User: What is the target, and where does the binder sit on it?

Target sequence: MSLRYALLALLTAGPLTGYDAAKRFGGSVGHVWHAPDSQIYPELRRMEKDGLIQGEQVRWGPRSTKTQYSITDDGIAAFRAWMNTPLDHAPERDAHHMQAAYFEWADPDRAREILHKHIEYYSTQVELLTAVRDGIKAGTDPAIVRRLDHYPAHEHARIIAYKAYTYDGMIARSRSEIDWAHKGLALLDELAGTESSPPDHDDDSATEHPVAPRS

Starting minibinder, 69 residues: SLQERVARELQEALRAAGYPDAVVVPSEDDPDGMTVDMRVTVNGKVIYDETLTLFEALFWIKRLRAALQ

This is the structural model for those sequences.
Amino acid sequence: MSLRYALLALLTAGPLTGYDAAKRFGGSVGHVWHAPDSQIYPELRRMEKDGLIQGEQVRWGPRSTKTQYSITDDGIAAFRAWMNTPLDHAPERDAHHMQAAYFEWADPDRAREILHKHIEYYSTQVELLTAVRDGIKAGTDPAIVRRLDHYPAHEHARIIAYKAYTYDGMIARSRSEIDWAHKGLALLDELAGTESSPPDHDDDSATEHPVAPRS
Amino acid sequence: SLQERVARELQEALRAAGYPDAVVVPSEDDPDGMTVDMRVTVNGKVIYDETLTLFEALFWIKRLRAALQ
Repeated sequence: MSLRYALLALLTAGPLTGYDAAKRFGGSVGHVWHAPDSQIYPELRRMEKDGLIQGEQVRWGPRSTKTQYSITDDGIAAFRAWMNTPLDHAPERDAHHMQAAYFEWADPDRAREILHKHIEYYSTQVELLTAVRDGIKAGTDPAIVRRLDHYPAHEHARIIAYKAYTYDGMIARSRSEIDWAHKGLALLDELAGTESSPPDHDDDSATEHPVAPRS
Repeated sequence: SLQERVARELQEALRAAGYPDAVVVPSEDDPDGMTVDMRVTVNGKVIYDETLTLFEALFWIKRLRAALQ
């Protein structure tokens, strides 16, 4: 059901074709909510069947049309009701964090490479999100311009403030991932420095399966 | 715009990396300005022709610049 409300949110900035909704879903909404295109078109059809949106055929080239969707009064009511509903939290799962929990099974040079790639990914994300947020605050981001054109000027500051607030949160989360990876690199350095003590003789007498962790 | 800036930077990075005929432009029919079109031509033959998100384009720029160091 969350995809439905993300699509309704997009349509509060005016009518969109299914193609335009899918592209914008990958952009301005996609930073908050990820969904593949294969889910978007069937959901739009269900939303139209349920009376939340209304389709109209519009001209697309000399011999073809596309369906343009507009939010209905029922769609606005459904979106407002959802916006007033506290959501449940779900556990996060992250393969990168799980892998790091078992780095004693990795070659230390491979673990460093993994953490460096993590930093590169989130540094790129911080750069992109910061640029988009700055454009939102400046009123030059194309998606915010389109949204603001549908609302009176006295609402613009509040609309911008909530969008910037959301981007600030995503930036902070991405920076936390960079800091986490830097701490992992420091830990790998520290553990490499702790190899000076020889094992005692009890370790030599213990029989262990060959699957013991290797660094 | 951000789209235009990223397109220029990627094109410059490709040309600095040895692809003087590389062309990167903002995607047409992209009202939110979130993609660029990248075409790389070598000896008159197109070897790469893809649409990239701004994230992918920024990632390309970083990798291309690192390869020159």

Advisor: The target is an Actinomycetes protein containing a PadR transcription regulator N-terminal domain. The binder's second helix lies against a helical stretch from target E120 to L128, while a binder loop meets the region around target K23 and R24. All structures here, and all gains, losses and ties, are computed rather than measured.

User: What happens with I61R and K62R, in the binder's second helix?

Advisor: The variant comes out far behind the start in the prediction. Binder I61 has no stable target contact, while K62 rests on target T124 and forms a salt bridge with E127. The variant cannot be placed reliably on the target, and this pair alone does not show which mutation is responsible.

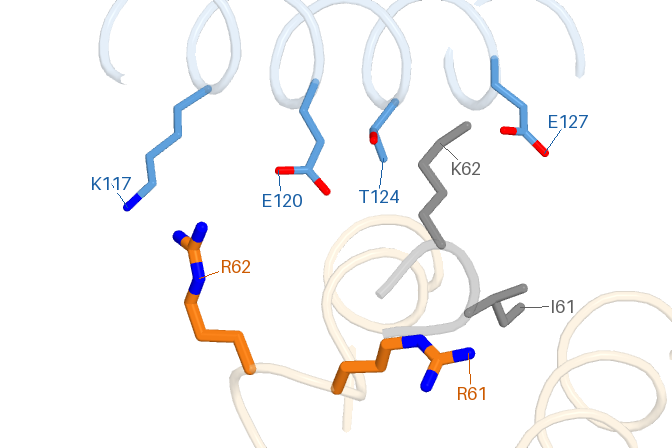
I61R and K62R are overlaid on the earlier design's pose near target K117, E120, T124 and E127, with old side chains gray, new ones orange and target residues blue. In every panel, a dashed line is a polar contact in that particular model; the text counts only contacts that most of the models share.

User: And F55W with L58P, in the same helix?

Advisor: These are predicted to weaken binding greatly. Binder F55 nestles against target Y121, T124, Q125 and L128, and binder L58 against E127 and L128. No dependable pose remains. Tryptophan may be too bulky, or proline may distort the helix.

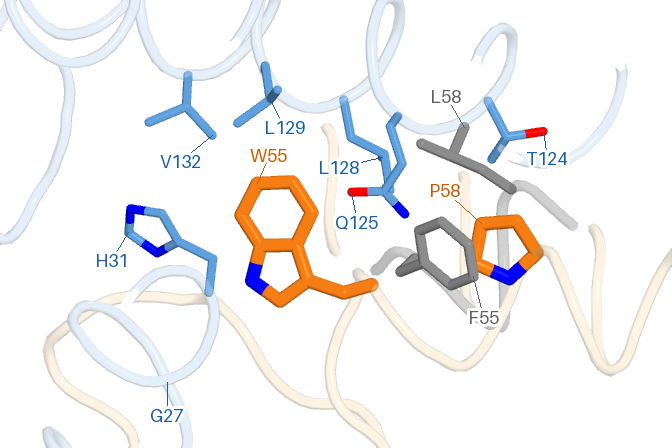
F55W and L58P are shown with target residues including T124, Q125, L128 and V132.

User: How about R5F, in the first helix, with K62R?

Advisor: The prediction is about level, so the start remains the working design. Binder R5 only grazes target A131, and F5 has no lasting contact. Binder R62 keeps the salt bridge to target E127, touches S123, and hydrogen bonds to T124 and the S123 backbone. Those added bonds bring no net gain in this pairing.

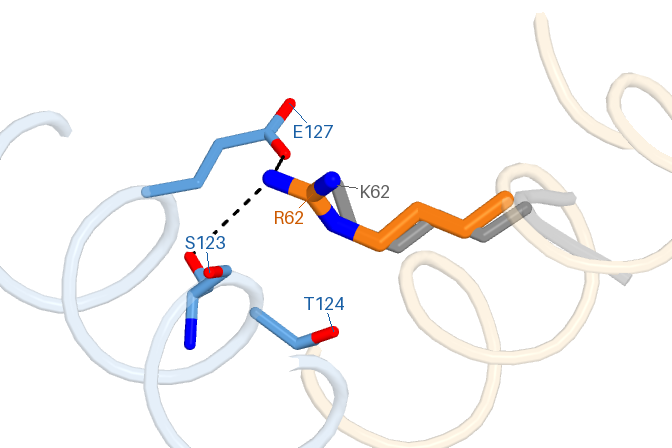
K62R is shown with target S123, T124 and E127.

User: What does I61R do alone?

Advisor: It is expected to hurt badly. Binder I61 has no consistent target partner, yet with arginine the pose becomes uncertain, so the contacts do not explain the loss. Isoleucine may support the binder's own fold. This mutation could be enough to account for the earlier result with I61R and K62R.

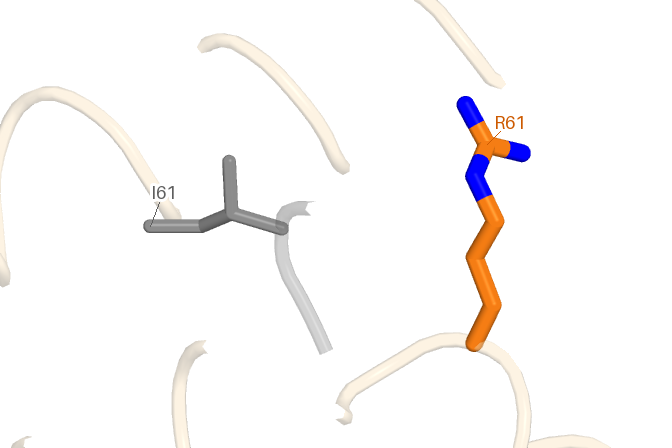
I61R is overlaid on the earlier design's pose, with no target residue near enough to draw.

User: And F55Q alone?

Advisor: The modelled interaction gets much weaker. Phenylalanine offers a broad nonpolar face to target Y121, T124, Q125 and L128, whereas the glutamine variant has no trustworthy placement. A flexible, polar side chain probably cannot replace that packing.

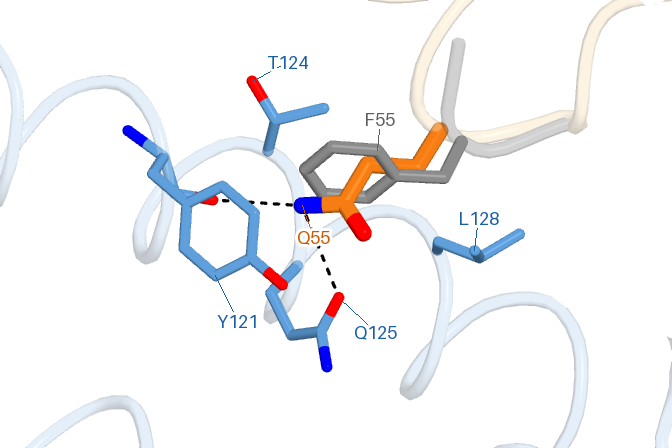
F55Q is shown with target Y121, T124, Q125 and L128.

User: What about M38V, in the second strand, with K62R?

Advisor: This variant comes out ahead in the prediction and becomes the working design. Binder R62 again supplements the E127 salt bridge with hydrogen bonds to target T124 and the S123 backbone, as arginine's branched tip allows. Binder D29 also gains a salt bridge to target K23. Neither methionine nor valine at binder position 38 steadily touches the target. Since K62R with R5F is neutral, valine may contribute through the fold, but neither mutation is tested alone.

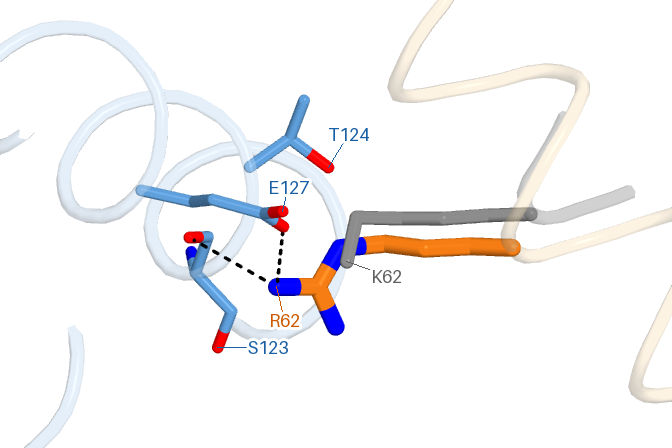
K62R is shown beside target S123, T124 and E127.

User: From there, how do L2E and R62K fare?

Advisor: They are predicted to destabilize the complex severely, leaving its arrangement uncertain. Binder L2, in the first helix, leans on target A131, a nonpolar contact poorly suited to glutamate. Returning to lysine may also forfeit arginine's hydrogen bonds to target S123 and T124. The effects cannot be separated.

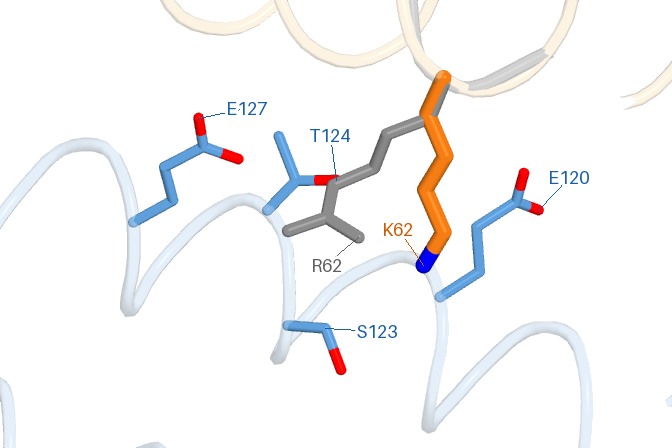
R62K is overlaid on the earlier design's pose near target E120, S123, T124 and E127.

User: What about L2Q with the loop mutation D29E?

Advisor: The pair falls far behind the working design in the prediction. Binder L2 touches target A131, while binder D29 hydrogen bonds to Y19 and holds K23 through a backbone hydrogen bond and a salt bridge. The variant has no reliable pose. A polar residue at binder position 2 is a suspect again, but glutamate's extra length could also upset the loop.

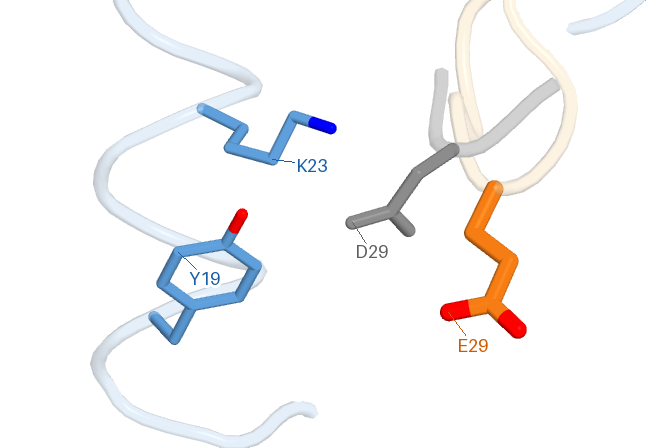
D29E is shown with target Y19 and K23.

User: What does F59Y do in the second helix?

Advisor: It is predicted to strengthen binding and joins the working design. Tyrosine preserves the ring's packing against target E120 and T124 and adds a hydrogen bond to E120. Its hydroxyl plausibly explains the gain, which comes even though binder D29 loses its salt bridge to target K23.

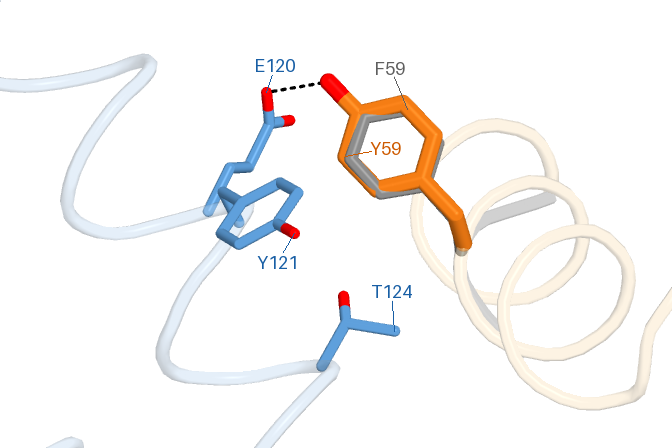
F59Y is shown with target E120, Y121 and T124.

User: And R62T with R63K, further along that helix?

Advisor: Together they are expected to hurt greatly. Binder R62 engages target S123, T124 and E127, and binder R63 forms a salt bridge with target E120. The variant's contacts cannot be assigned with confidence. Threonine lacks arginine's reach and charge, while lysine keeps the charge with a different tip, so either could contribute.

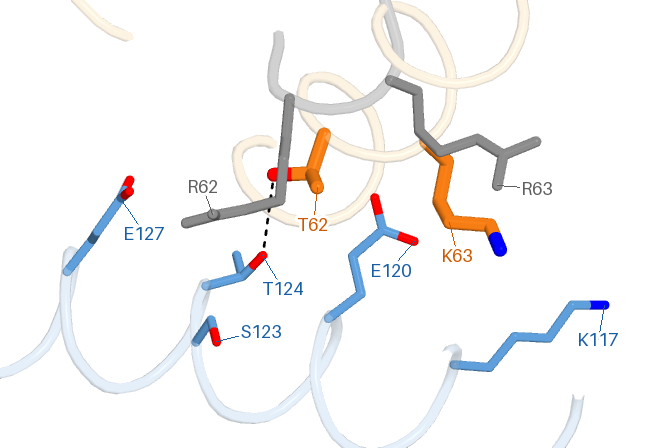
R62T and R63K are shown with target K117, E120, S123, T124 and E127.

User: How does the loop mutation D32W fare with Y59L?

Advisor: The modelled interaction gets stronger, and both mutations enter the working design. Binder D32 forms salt bridges with target R24 and R146 and a hydrogen bond with S28. Tryptophan trades these for packing against target L10, L16, K23, R24, A143 and R146, plus a hydrogen bond to the D20 backbone. Lysine and arginine have long hydrocarbon stems, so even a charged patch can accommodate a large ring.

Binder L59 still touches target E120 but loses the hydrogen bond and the T124 contact. Elsewhere, binder P31, T53 and F55 gain packing against target D20, G27 and V29, respectively. Tryptophan looks the likelier source of the gain, though no variant isolates it.

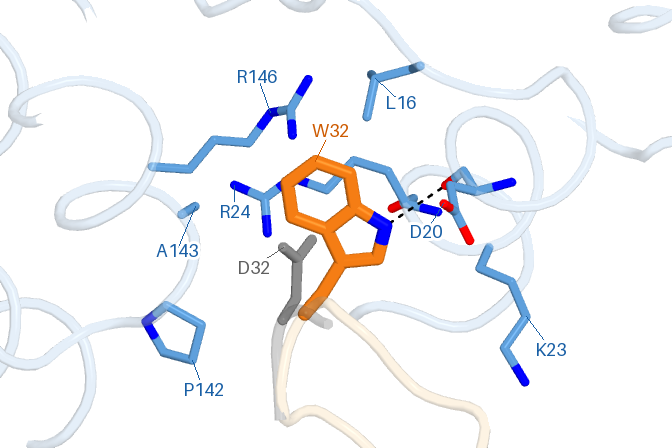
D32W is shown with target L16, D20, K23, R24, P142, A143 and R146.

User: What about D49N, in the third strand?

Advisor: Predicted binding is essentially unchanged, and the mutation is not kept. Neither aspartate nor asparagine maintains a target contact here, so the charge seems to matter little.

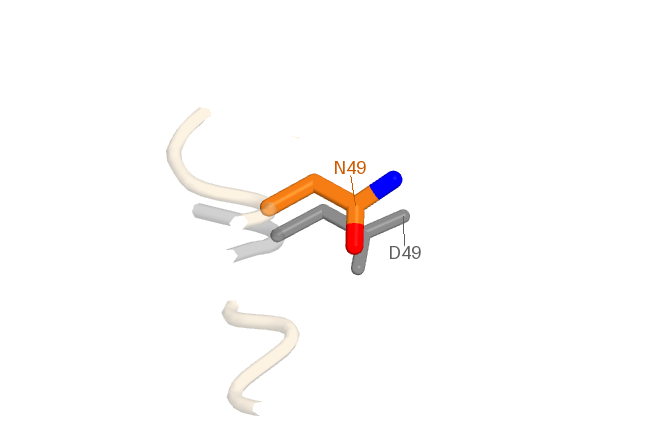
D49N is shown with no target residue close enough to draw.

User: And L59N?

Advisor: This is predicted to weaken binding sharply. Leucine's packing against target E120 gives way to asparagine touching and hydrogen bonding to T124. Binder R62 and R63 lose their packing against target S123 and E120, respectively. Binder D29 regains its salt bridge to target K23, and binder E9 no longer sits near the like-charged target E127, but these changes do not compensate. Phenylalanine, tyrosine and leucine all lie against target E120, suggesting that nonpolar bulk here matters more than simply having a hydrogen bond.

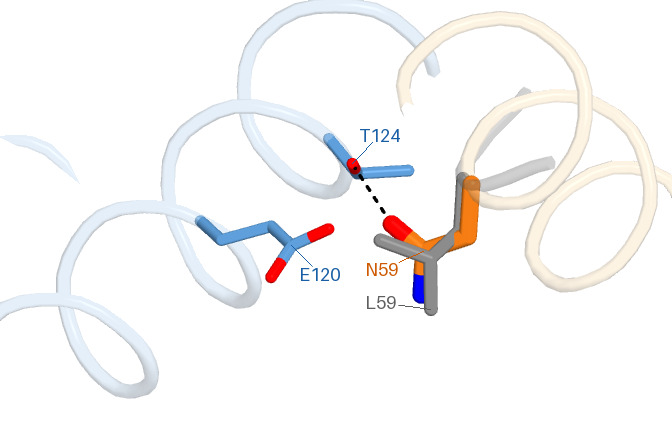
L59N is shown with target E120 and T124.

User: What happens with F55V and R62S?

Advisor: The variant lands far behind in the prediction, without a convincing pose. In the working design, binder F55 covers target V29, Y121, T124, Q125 and L128, and binder R62 bonds to S123, T124 and E127. Both replacements are probably too short to do the same, though their shares of the loss are unknown.

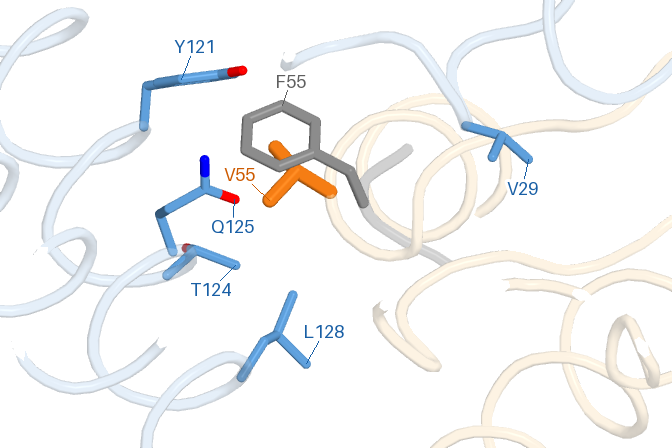
F55V is shown with target V29, Y121, T124, Q125 and L128.

User: How about L2F?

Advisor: The modelled interaction holds about steady, so leucine stays. Phenylalanine keeps the contact with target A131 and also reaches L128, while binder E9 is no longer close to target E127. The position appears to accept either nonpolar side chain without rewarding extra size.

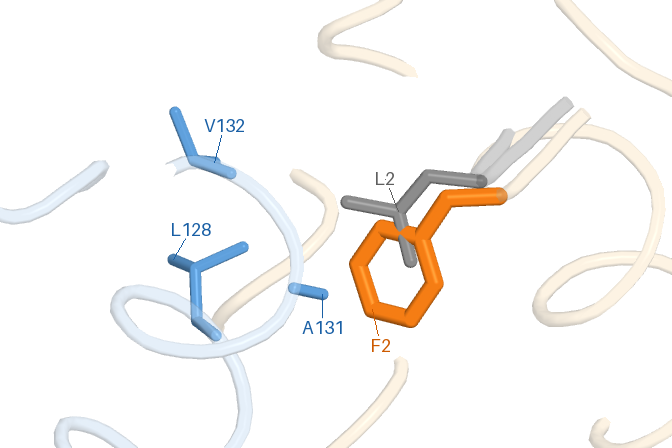
L2F is shown with target L128, A131 and V132.

User: What does L58P do by itself?

Advisor: It is predicted to destabilize the complex greatly. Leucine lies against target E127 and L128, and with proline the binder has no well-defined placement. Proline lacks the backbone hydrogen needed for helical bonding, so it probably disturbs the main contact helix as well as removing leucine's packing.

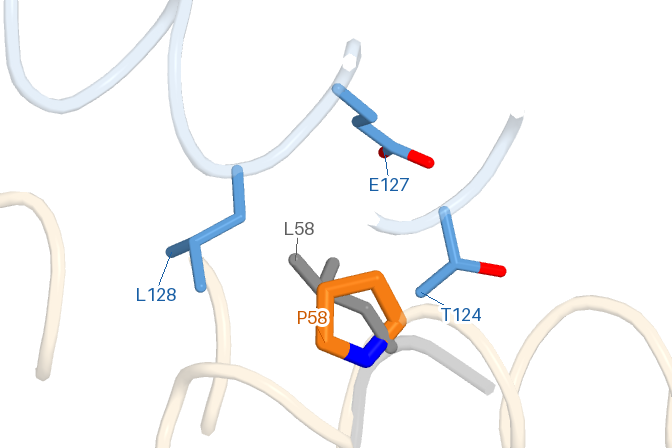
L58P is overlaid on the earlier design's pose near target T124, E127 and L128.

User: And P31K, in the loop?

Advisor: It makes little difference to the prediction and is not carried forward. Lysine touches target D20, as proline does, and adds a salt bridge to it, but also approaches the positive target R146. Binder D30 gains contact with target K23 while binder D29 loses its backbone hydrogen bond to that residue. The gains and costs may cancel.

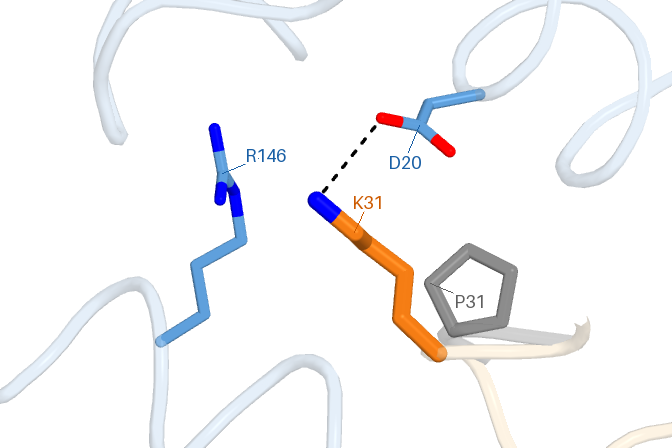
P31K is shown with target D20 and R146.

User: Which design comes out best overall?

Advisor: The working design carrying D32W, M38V, F59L and K62R, with position 59 passing through tyrosine on the way. It is far ahead of the start in the prediction, and its interface is modelled with confidence.

Final sequence: SLQERVARELQEALRAAGYPDAVVVPSEDDPWGMTVDVRVTVNGKVIYDETLTLFEALLWIRRLRAALQ

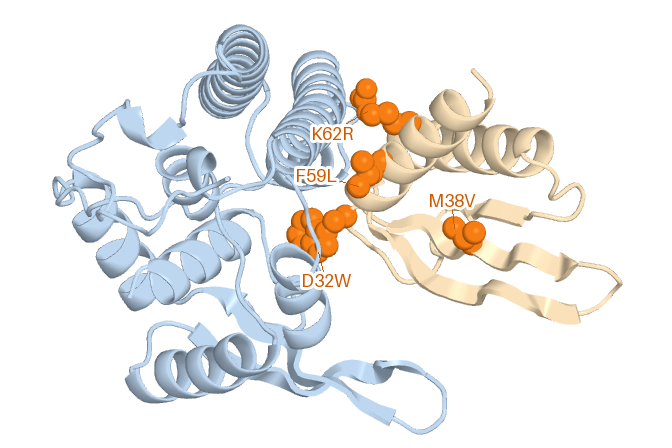
The whole final complex is shown with the target pale blue, the binder pale orange and side chains that differ from the start as orange spheres.

User: So what does this target want from a binder?

Advisor: The predictions favor an intact helix presenting nonpolar side chains to the target stretch from E120 to L128. That means phenylalanine at binder position 55, leucines at 54 and 58, and a sizeable, mostly nonpolar residue at 59. There, tyrosine comes out ahead of phenylalanine, while leucine is introduced only alongside D32W. Arginines at binder positions 62 and 63 complement target E127 and E120.

In the loop, the favored design sets tryptophan at binder position 32 against the patch around target L16, R24 and R146. It also keeps a nonpolar residue at binder position 2, beside target A131, and has binder V38 and I61 outside the direct contacts.

The predictions argue against proline at binder position 58, glutamine at 55, asparagine at 59 and arginine at 61. Polar residues at 2, short ones at 62, and valine or tryptophan at 55 also look risky, though that evidence comes only from paired mutations. An added hydrogen bond or salt bridge does not ensure a predicted gain, especially when it costs packing or brings like charges together.